# Changing a minibinder against an Actinoplanes Nudix hydrolase domain

The target was a Nudix hydrolase domain-containing protein from Actinoplanes.

Target sequence: MAVVVVRDRAGWYFINRRALWRARYPGRFGIGAGGKVNDAETAEAAAARELREETGLDGHPSPVLAFLYDDGAVRHTVHLFDIVIDRVPIPNCAAEWSASGWVPPDVVDRLHRAGLLSPDTAALWDRYRGTRPV

Starting binder sequence: MSKVNKFYKYSEKAVKDFLENPEKYNNGYYDPRDDPRFKKIRKLAKKLSEKEKKEAEKLLDKLEKEGMGNFAGIVSVYYAMGIVEKGVQ

Here is the predicted structure of the unmutated complex.
Amino acid sequence: MAVVVVRDRAGWYFINRRALWRARYPGRFGIGAGGKVNDAETAEAAAARELREETGLDGHPSPVLAFLYDDGAVRHTVHLFDIVIDRVPIPNCAAEWSASGWVPPDVVDRLHRAGLLSPDTAALWDRYRGTRPV
Amino acid sequence: MSKVNKFYKYSEKAVKDFLENPEKYNNGYYDPRDDPRFKKIRKLAKKLSEKEKKEAEKLLDKLEKEGMGNFAGIVSVYYAMGIVEKGVQ
């Protein structure tokens, strides 16, 4: 898995709500853009590709960290990247998300405490939040 | 109307609009930073005493559960609760 945390210059984060038809974590909140790393693809290349596919943004996400996510039902390595962009509207990727938009980090923290992030996003946020000023 | 009830009613009106119009607010083009309602909500909140803020928090607990229905509702409630400190006018 490659995941790109997307921030704008005002420090707001791009987040999404998973589509209700999703097999895993329907309607839970996720952060940024991401997806599977293909067999012939580096995690960095997957990060840039998923960013473009889901948000339309061209850019070069910077590596942050990697960790093993394993909750007994889902097990994969998360390769975490981030990018800072100028503030722009990002049309919702209806193939993936029921909703998406920009929030300040305090909202992500609140969703985390309320149990509304998908479990893998919650684990990601714990690690990312500890490495970045908000 | 009391300051607390005025604050709550304005917050509630915004959340209801967000919930009743998902296609307007969940499409990725809506940004709370451009919505003057958030500035008004914050302005009303600043007029509240510490006792009034505690009362407002109890009223907002109900609205928080409703606002979980979509993004704009969530942002509106957390902004009204003072959880969001900047990035909205």
């Amino acid at each position: 898995m490659a995941v790109v945390v997307v921030r704008d210059r005002a420090g707001w984060y791009f987040i999404n709500r998973r589509a209700l038809w999703r097999a895993r974590y329907p309607g839970r909140f996720g952060i940024g853009a991401g997806g599977k790393v293909n067999d012939a693809e580096t995690a960095e290349a997957a990060a840039a590709r998923e960013l473009r596919e889901e948000t339309g943004l061209d850019g070069h996400p910077s590596p942050v960290l990697a960790f093993l996510y394993d909750d007994g039902a889902v097990r994969h390595t998360v390769h975490l990247f981030d990018i800072v962009i100028d503030r722009v509207p990002i049309p919702n990727c209806a193939a993936e998300w029921s909703a998406s938009g920009w929030v300040p980090p305090d909202v992500v923290d609140r969703l985390h405490r309320a149990g509304l992030l998908s479990p893998d996003t919650a684990a990601l946020w714990d690690r990312y939040r500890g490495t970045r000023p908000v | 109307m009391s300051k607390v009830n005025k604050f709550y009613k304005y917050s509630e009106k915004a959340v209801k609009d967000f919930l009743e119009n998902p296609e307007k607010y969940n499409n990725g083009y809506y940004d709370p930073r451009d919505d003057p309602r958030f500035k008004k909500i914050r302005k009303l909140a600043k007029k509240l005493s510490e006792k009034e803020k505690k009362e407002a928090e109890k009223l907002l607990d109900k609205l928080e559960k409703e606002g979980m229905g979509n993004f704009a509702g969530i942002v509106s409630v957390y902004y009204a609760m003072g959880i969001v400190e900047k990035g909205v006018q």

Every structure and outcome below reflects a computer prediction of the interface, and none was measured in a laboratory.

## Candidate 1: Met81→Phe

With Met81→Phe, in its fourth helix, the binder was predicted to bind far more tightly. The methionine had only grazed Arg110, on a target helix, whereas the phenylalanine packed against it, plausibly because a flat ring suits arginine's long side chain and planar charged tip.

The pose also shifted. The binder's Gly28 gained a backbone hydrogen bond with the target's Ser100, and its Tyr29 settled against Gly101 and Trp102 on the same strand. Binder-to-target contacts from Asn27 to Asn92, Tyr29 to Pro91 and Glu64 to Arg110 were lost. This candidate became the template, the design on which further changes were made.

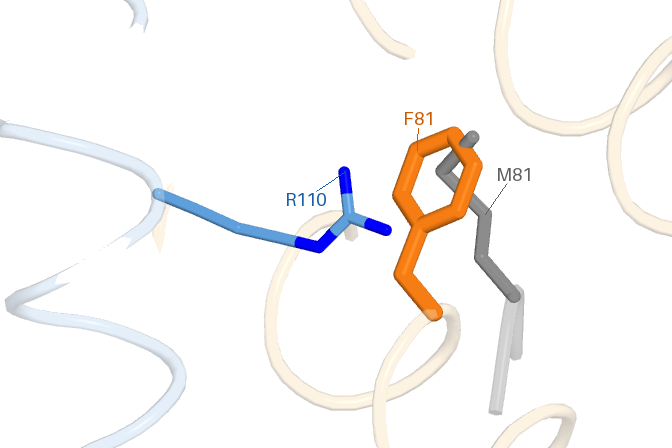
Met81→Phe beside the target's Arg110, with the old side chain in gray, the new one in orange and target residues in blue. Only one of the repeated predictions is pictured each time, with dashes for its possible hydrogen bonds; the text goes by what most predictions agree on, which may be fewer bonds.

## Candidate 2: Phe7→Leu + Gly28→Pro + Asn70→Ser

The modelled interaction got much weaker with Phe7→Leu + Gly28→Pro + Asn70→Ser, and the binder could not be placed reliably. In the template, Phe7 of the first helix had no lasting target contact, and Asn70, in a loop, only brushed the target's Arg17. Gly28, which bonded to the target's Ser100, was the likeliest suspect, though this candidate could not separate the changes.

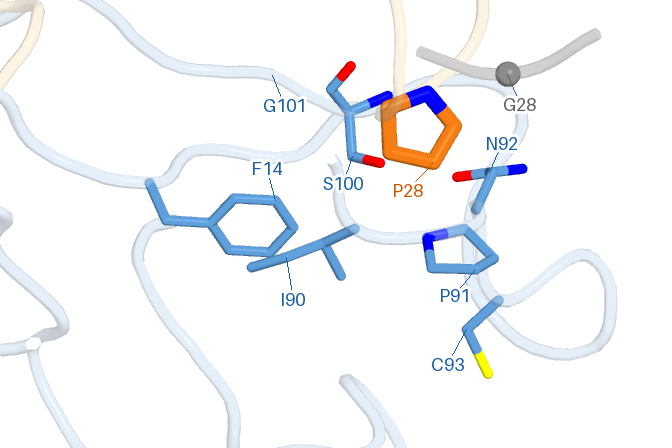
Gly28→Pro overlaid on the template's pose, near target residues including Ile90, Pro91, Ser100 and Gly101.

## Candidate 3: Gly28→Pro

Gly28→Pro alone was predicted to destabilize the complex severely, again leaving no trustworthy pose. Proline has no backbone NH to donate, and its ring restricts the chain. Either feature could have kept this binder loop from pairing with the target's Ser100.

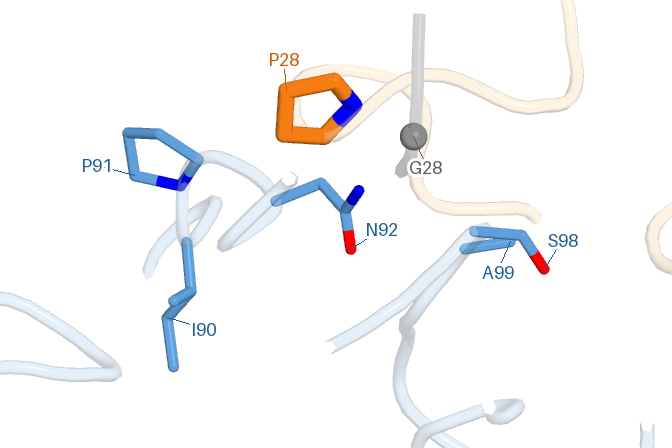
Gly28→Pro superimposed on the template's pose, with the target's Ile90, Pro91, Asn92, Ser98 and Ala99.

## Candidate 4: Gly69→Asp

Gly69→Asp left predicted binding about the same. The glycine, in the loop before the binder's fourth helix, had made only glancing contact with the target's Arg17. The aspartate formed a backbone hydrogen bond to that residue, but no salt bridge appeared despite their opposite charges. The change was not kept.

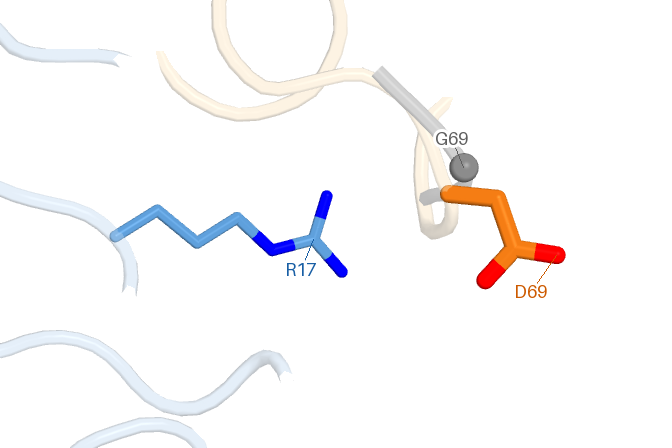
Gly69→Asp next to the target's Arg17.

## Candidate 5: Asp34→Tyr + Tyr79→Met + Phe81→Gln

The binder carrying Asp34→Tyr + Tyr79→Met + Phe81→Gln was predicted to bind far more weakly, and its position became uncertain. In the template, the loop residue Asp34 formed a salt bridge with the target's Arg87. On the fourth helix, Tyr79 packed against the target's Trp12 and Pro104, and Phe81 against Arg110. A charge and both rings disappeared together, so their separate costs remained unknown.

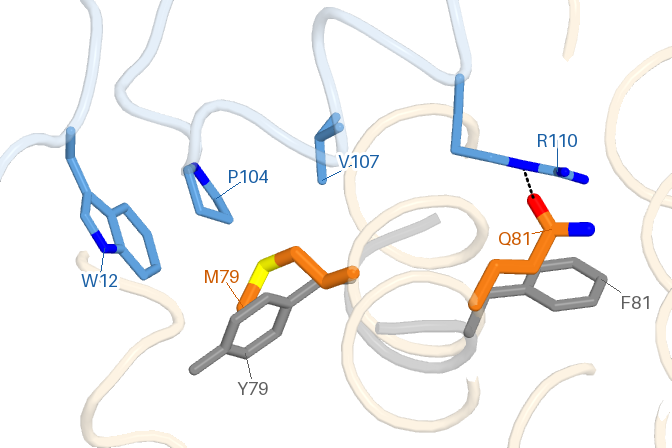
Tyr79→Met and Phe81→Gln with the target's Trp12, Pro104, Val107 and Arg110.

## Candidate 6: Tyr29→His + Pro32→Met + Asn70→Trp

Tyr29→His + Pro32→Met + Asn70→Trp, all in binder loops, made the modelled interaction much weaker. His29 still lay against the target's Pro89 but lost tyrosine's contacts with Gly101 and Trp102. Met32 rested on the target's Trp12, as the proline had, and Trp70 reached the target's Ile15 and Phe29.

The pose moved, breaking the backbone hydrogen bonds from the binder's Gly28 and Tyr30 to the Ser100–Trp102 strand. Whichever change caused this, the new packing apparently could not make up for the lost pairing. The template stayed as it was.

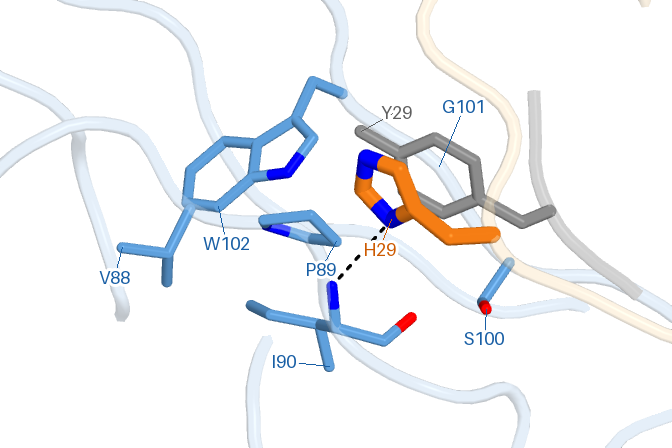
Tyr29→His among target residues including Pro89, Ser100, Gly101 and Trp102.

## Candidate 7: Val15→Ile + Gly28→Pro + Gly82→Ala

A large drop in predicted binding followed Val15→Ile + Gly28→Pro + Gly82→Ala, and no dependable pose emerged. Val15, in the binder's first helix, had made no consistent contact, while Gly82, in the fourth, had scarcely reached the target's Asp106. Proline at position 28 had produced this outcome by itself, so little could be learned about the other changes.

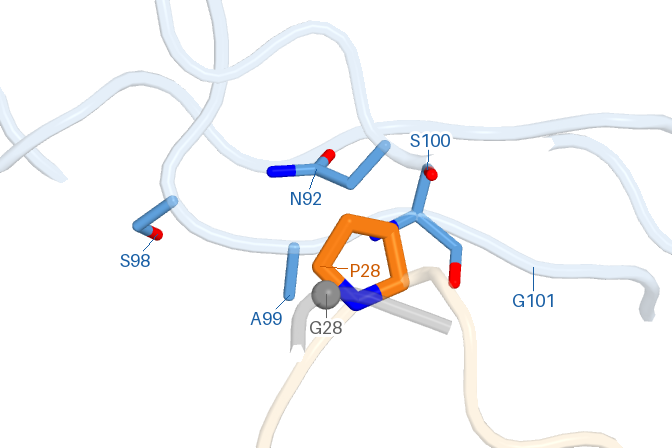
Gly28→Pro placed on the template's pose, beside the target's Asn92 and Ser98 through Gly101.

## Candidate 8: Asn27→Thr + Tyr29→Ser + Tyr78→Phe

Together, Asn27→Thr + Tyr29→Ser + Tyr78→Phe were predicted to destabilize the complex greatly. Thr27 packed on the target's Pro89, whereas the asparagine had just skimmed Asn92, but the small Ser29 kept none of tyrosine's steady contacts. On the fourth helix, Phe78 held on to the target's Val107 and Arg110 while losing Leu111 and Leu116.

In the shifted pose, the binder's Asp61 and Glu64 formed salt bridges with Arg110, but its Gly28 and Tyr30 came away from the target strand. The added charge pairs seemed a poor exchange for backbone pairing and aromatic packing, and the changes were dropped.

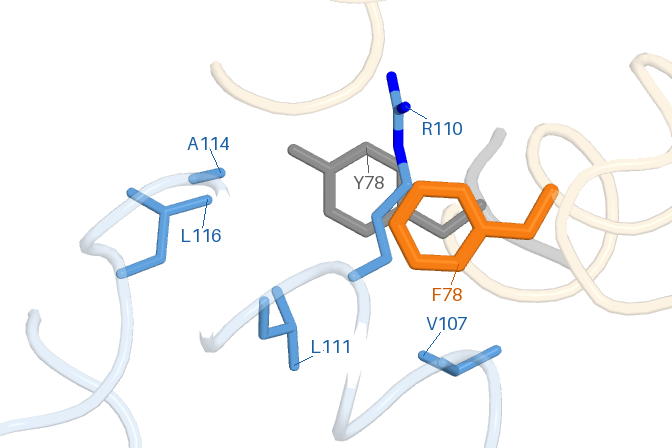
Tyr78→Phe with the target's Val107, Arg110, Leu111, Ala114 and Leu116.

## Candidate 9: Met68→Leu

Met68→Leu, at the end of the binder's third helix, gave a much weaker modelled interaction. The methionine had packed against the target's Leu116 and made a backbone hydrogen bond to Arg17; the leucine merely grazed Arg17. A shorter, branched side chain may have fitted less readily here, despite being similarly hydrophobic. Methionine was retained.

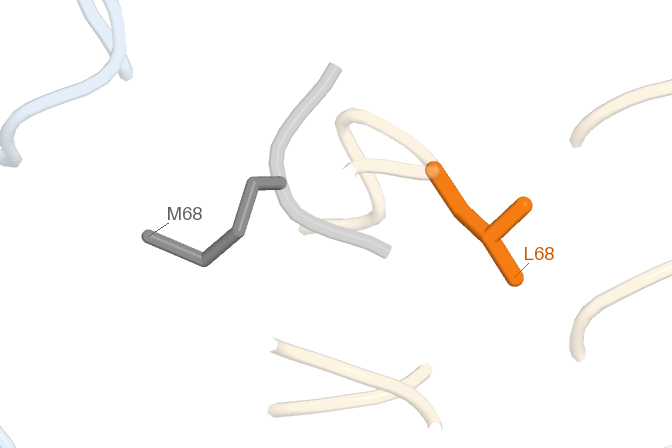
Met68→Leu with the template laid onto the new pose, and no target residue near enough to draw.

## Candidate 10: Asn26→Asp + Gly67→Ala + Asn70→Ser

Asn26→Asp + Gly67→Ala + Asn70→Ser was predicted to stabilize the complex. The contacts did not explain why: binder positions 26 and 67 had no steady target partner before or after, and Ser70 brushed the target's Arg17 much as asparagine had. Alanine may have steadied the third helix, since it favors helices more than glycine does, but no change was tested alone. All three joined Phe81 in the new template.

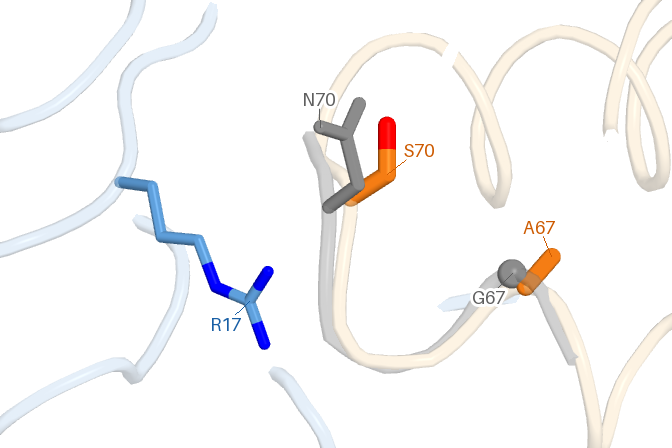
Asn70→Ser and Gly67→Ala near the target's Arg17.

## Candidate 11: Pro22→Lys + Gly28→Pro + Lys51→Glu

With Pro22→Lys + Gly28→Pro + Lys51→Glu, the binder was predicted to bind much more weakly than the new template. Positions 22, in a loop, and 51, in the third helix, stayed free of lasting target contacts. Pro28 packed on the target's Ile90 and Pro91 instead of bonding to Ser100, and the binder's Asp26 met Ala99. Nearby, the binder's Tyr29 lost the target's Gly101 and Trp102, and its Tyr30 lost the backbone bond to Ser100. The changes were discarded.

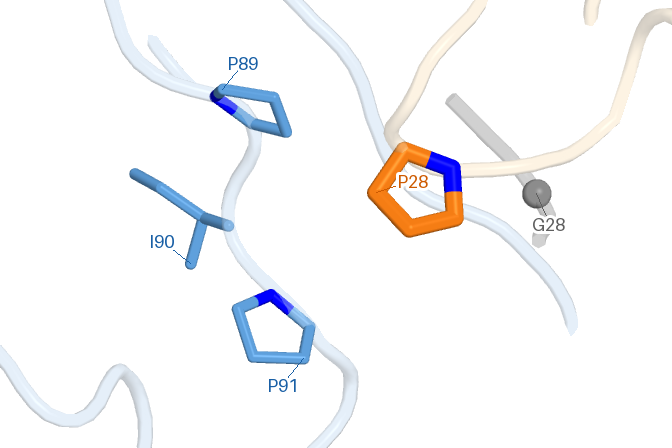
Gly28→Pro by the target's Pro89, Ile90 and Pro91, with the template overlaid on the new pose.

## Candidate 12: Gly28→Pro

On this template, Gly28→Pro by itself made the modelled interaction far weaker. The proline lay against the target's Pro89, Ile90 and Pro91, and the binder's Asp31 packed on Arg87. However, the bond from position 28 to Ser100 vanished, and Tyr29 and Tyr30 suffered the same losses as in the previous candidate. The proline was thus enough to disturb its neighbors' contacts as well as its own.

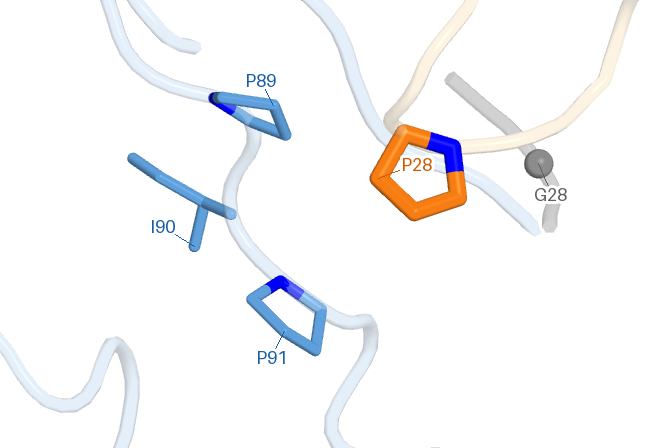
Gly28→Pro against the target's Pro89, Ile90 and Pro91, with the template superimposed on the new pose.

## Candidate 13: Gly73→Ala

Predicted binding was essentially unchanged by Gly73→Ala. Neither residue at this position in the binder's fourth helix made steady contact with the target. Any extra helix stability from alanine did not show in the outcome, and the template kept glycine.

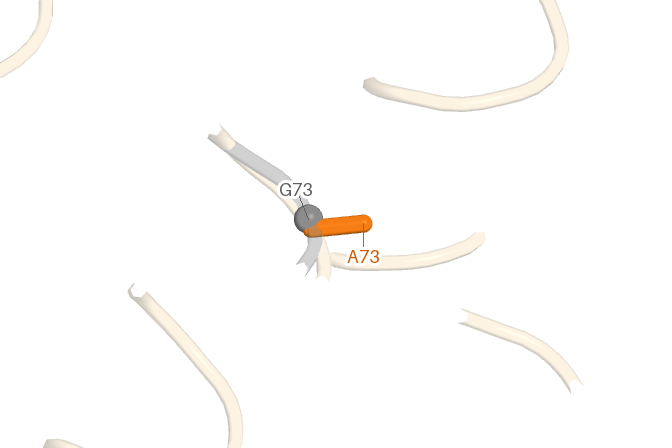
Gly73→Ala, with no target residue close enough to be shown.

## Candidate 14: Arg33→Met

Arg33→Met was predicted to destabilize the complex substantially. This binder loop arginine had formed a salt bridge with the target's Asp8 and packed against Trp12 and Arg87, despite sharing the latter's positive charge. Methionine kept only the Trp12 contact. The binder's Gly28 also lost its bond to Ser100, and Tyr29 slipped off Gly101 and Trp102. Arg33 stayed in the template, where its salt bridge probably helped position the whole loop.

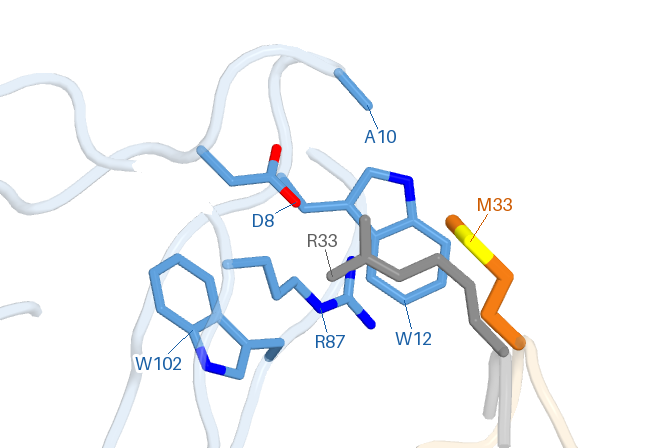
Arg33→Met with the target's Asp8, Ala10, Trp12, Arg87 and Trp102.

## Candidate 15: Glu85→Leu

The modelled interaction stayed about as strong with Glu85→Leu. The glutamate, on the binder's fourth helix, had made a salt bridge with the target's Arg110, which leucine hardly reached. Meanwhile, the binder's Val88 gained packing on the target's Pro104. Either the bridge contributed little or the new contact offset its loss. The change was not carried forward.

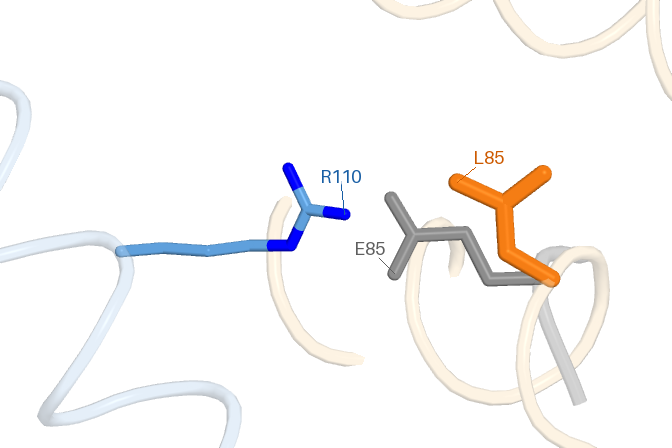
Glu85→Leu beside the target's Arg110.

## Candidate 16: Gly28→Pro + Glu66→Ala + Met68→Leu

Gly28→Pro + Glu66→Ala + Met68→Leu yielded a binder predicted to bind more weakly. Pro28 again rested on the target's Pro89, Ile90 and Pro91, with the same losses along the Ser100–Trp102 strand. Binder position 66, in the third helix, had no steady contact either way. This time Leu68 preserved methionine's contacts with the target's Arg17 and Leu116, so leucine could fit in some settings. The contacts did not reveal why the predicted loss was milder than with the proline alone. The template was kept.

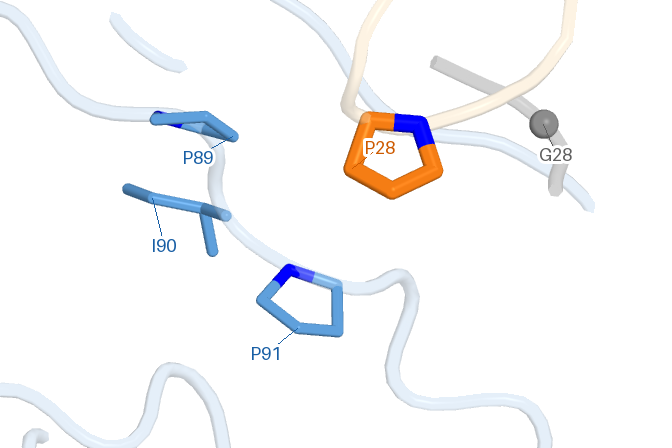
Gly28→Pro near the target's Pro89, Ile90 and Pro91, with the template laid over the new pose.

## The final design

Candidate 10 was the best overall, differing from the start by Asn26→Asp + Gly67→Ala + Asn70→Ser + Met81→Phe. It was predicted to bind far more tightly than the starting binder, and its interface was modelled with confidence.

Final binder sequence: MSKVNKFYKYSEKAVKDFLENPEKYDNGYYDPRDDPRFKKIRKLAKKLSEKEKKEAEKLLDKLEKEAMGSFAGIVSVYYAFGIVEKGVQ

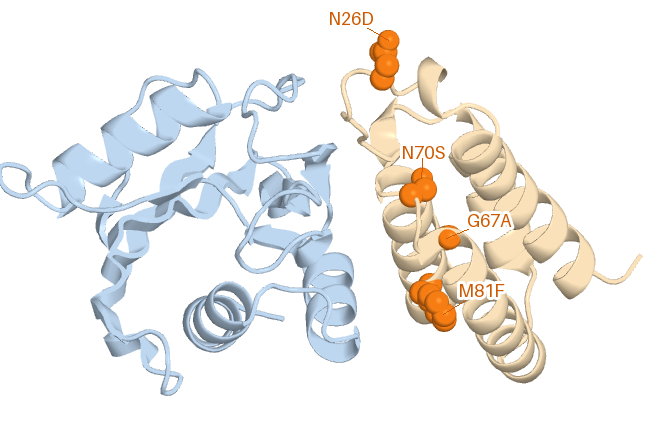
The whole final complex, with the target in pale blue, the binder in pale orange and side chains that differ from the start as orange spheres.

## What this target wants from a binder

The predictions favored a binder loop whose backbone paired with the target's Ser100–Trp102 strand through Gly28 and Tyr30. Glycine at 28 and arginine at 33, bridging to the target's Asp8, had the clearest support. Tyrosine at 29 also looked worth keeping, although it was only replaced alongside other changes. The binder's acidic Asp31 and Asp34 complemented the target's Arg87.

On the fourth helix, the predictions favored aromatic packing, most clearly Phe81 against the target's Arg110. The binder's Tyr78 covered the target's Val107, Leu111 and Leu116, Tyr79 met Trp12 and Pro104, and Phe71 lay against a patch including Ile15 and Phe29, though none was tested singly. Just before this helix, methionine was the safer choice at 68, while positions 69, 73 and 85 each tolerated the substitution tried.

The predictions argued against proline at 28, an uncharged replacement such as methionine at 33, and gaining side-chain contacts at the expense of the loop's backbone pairing with the target.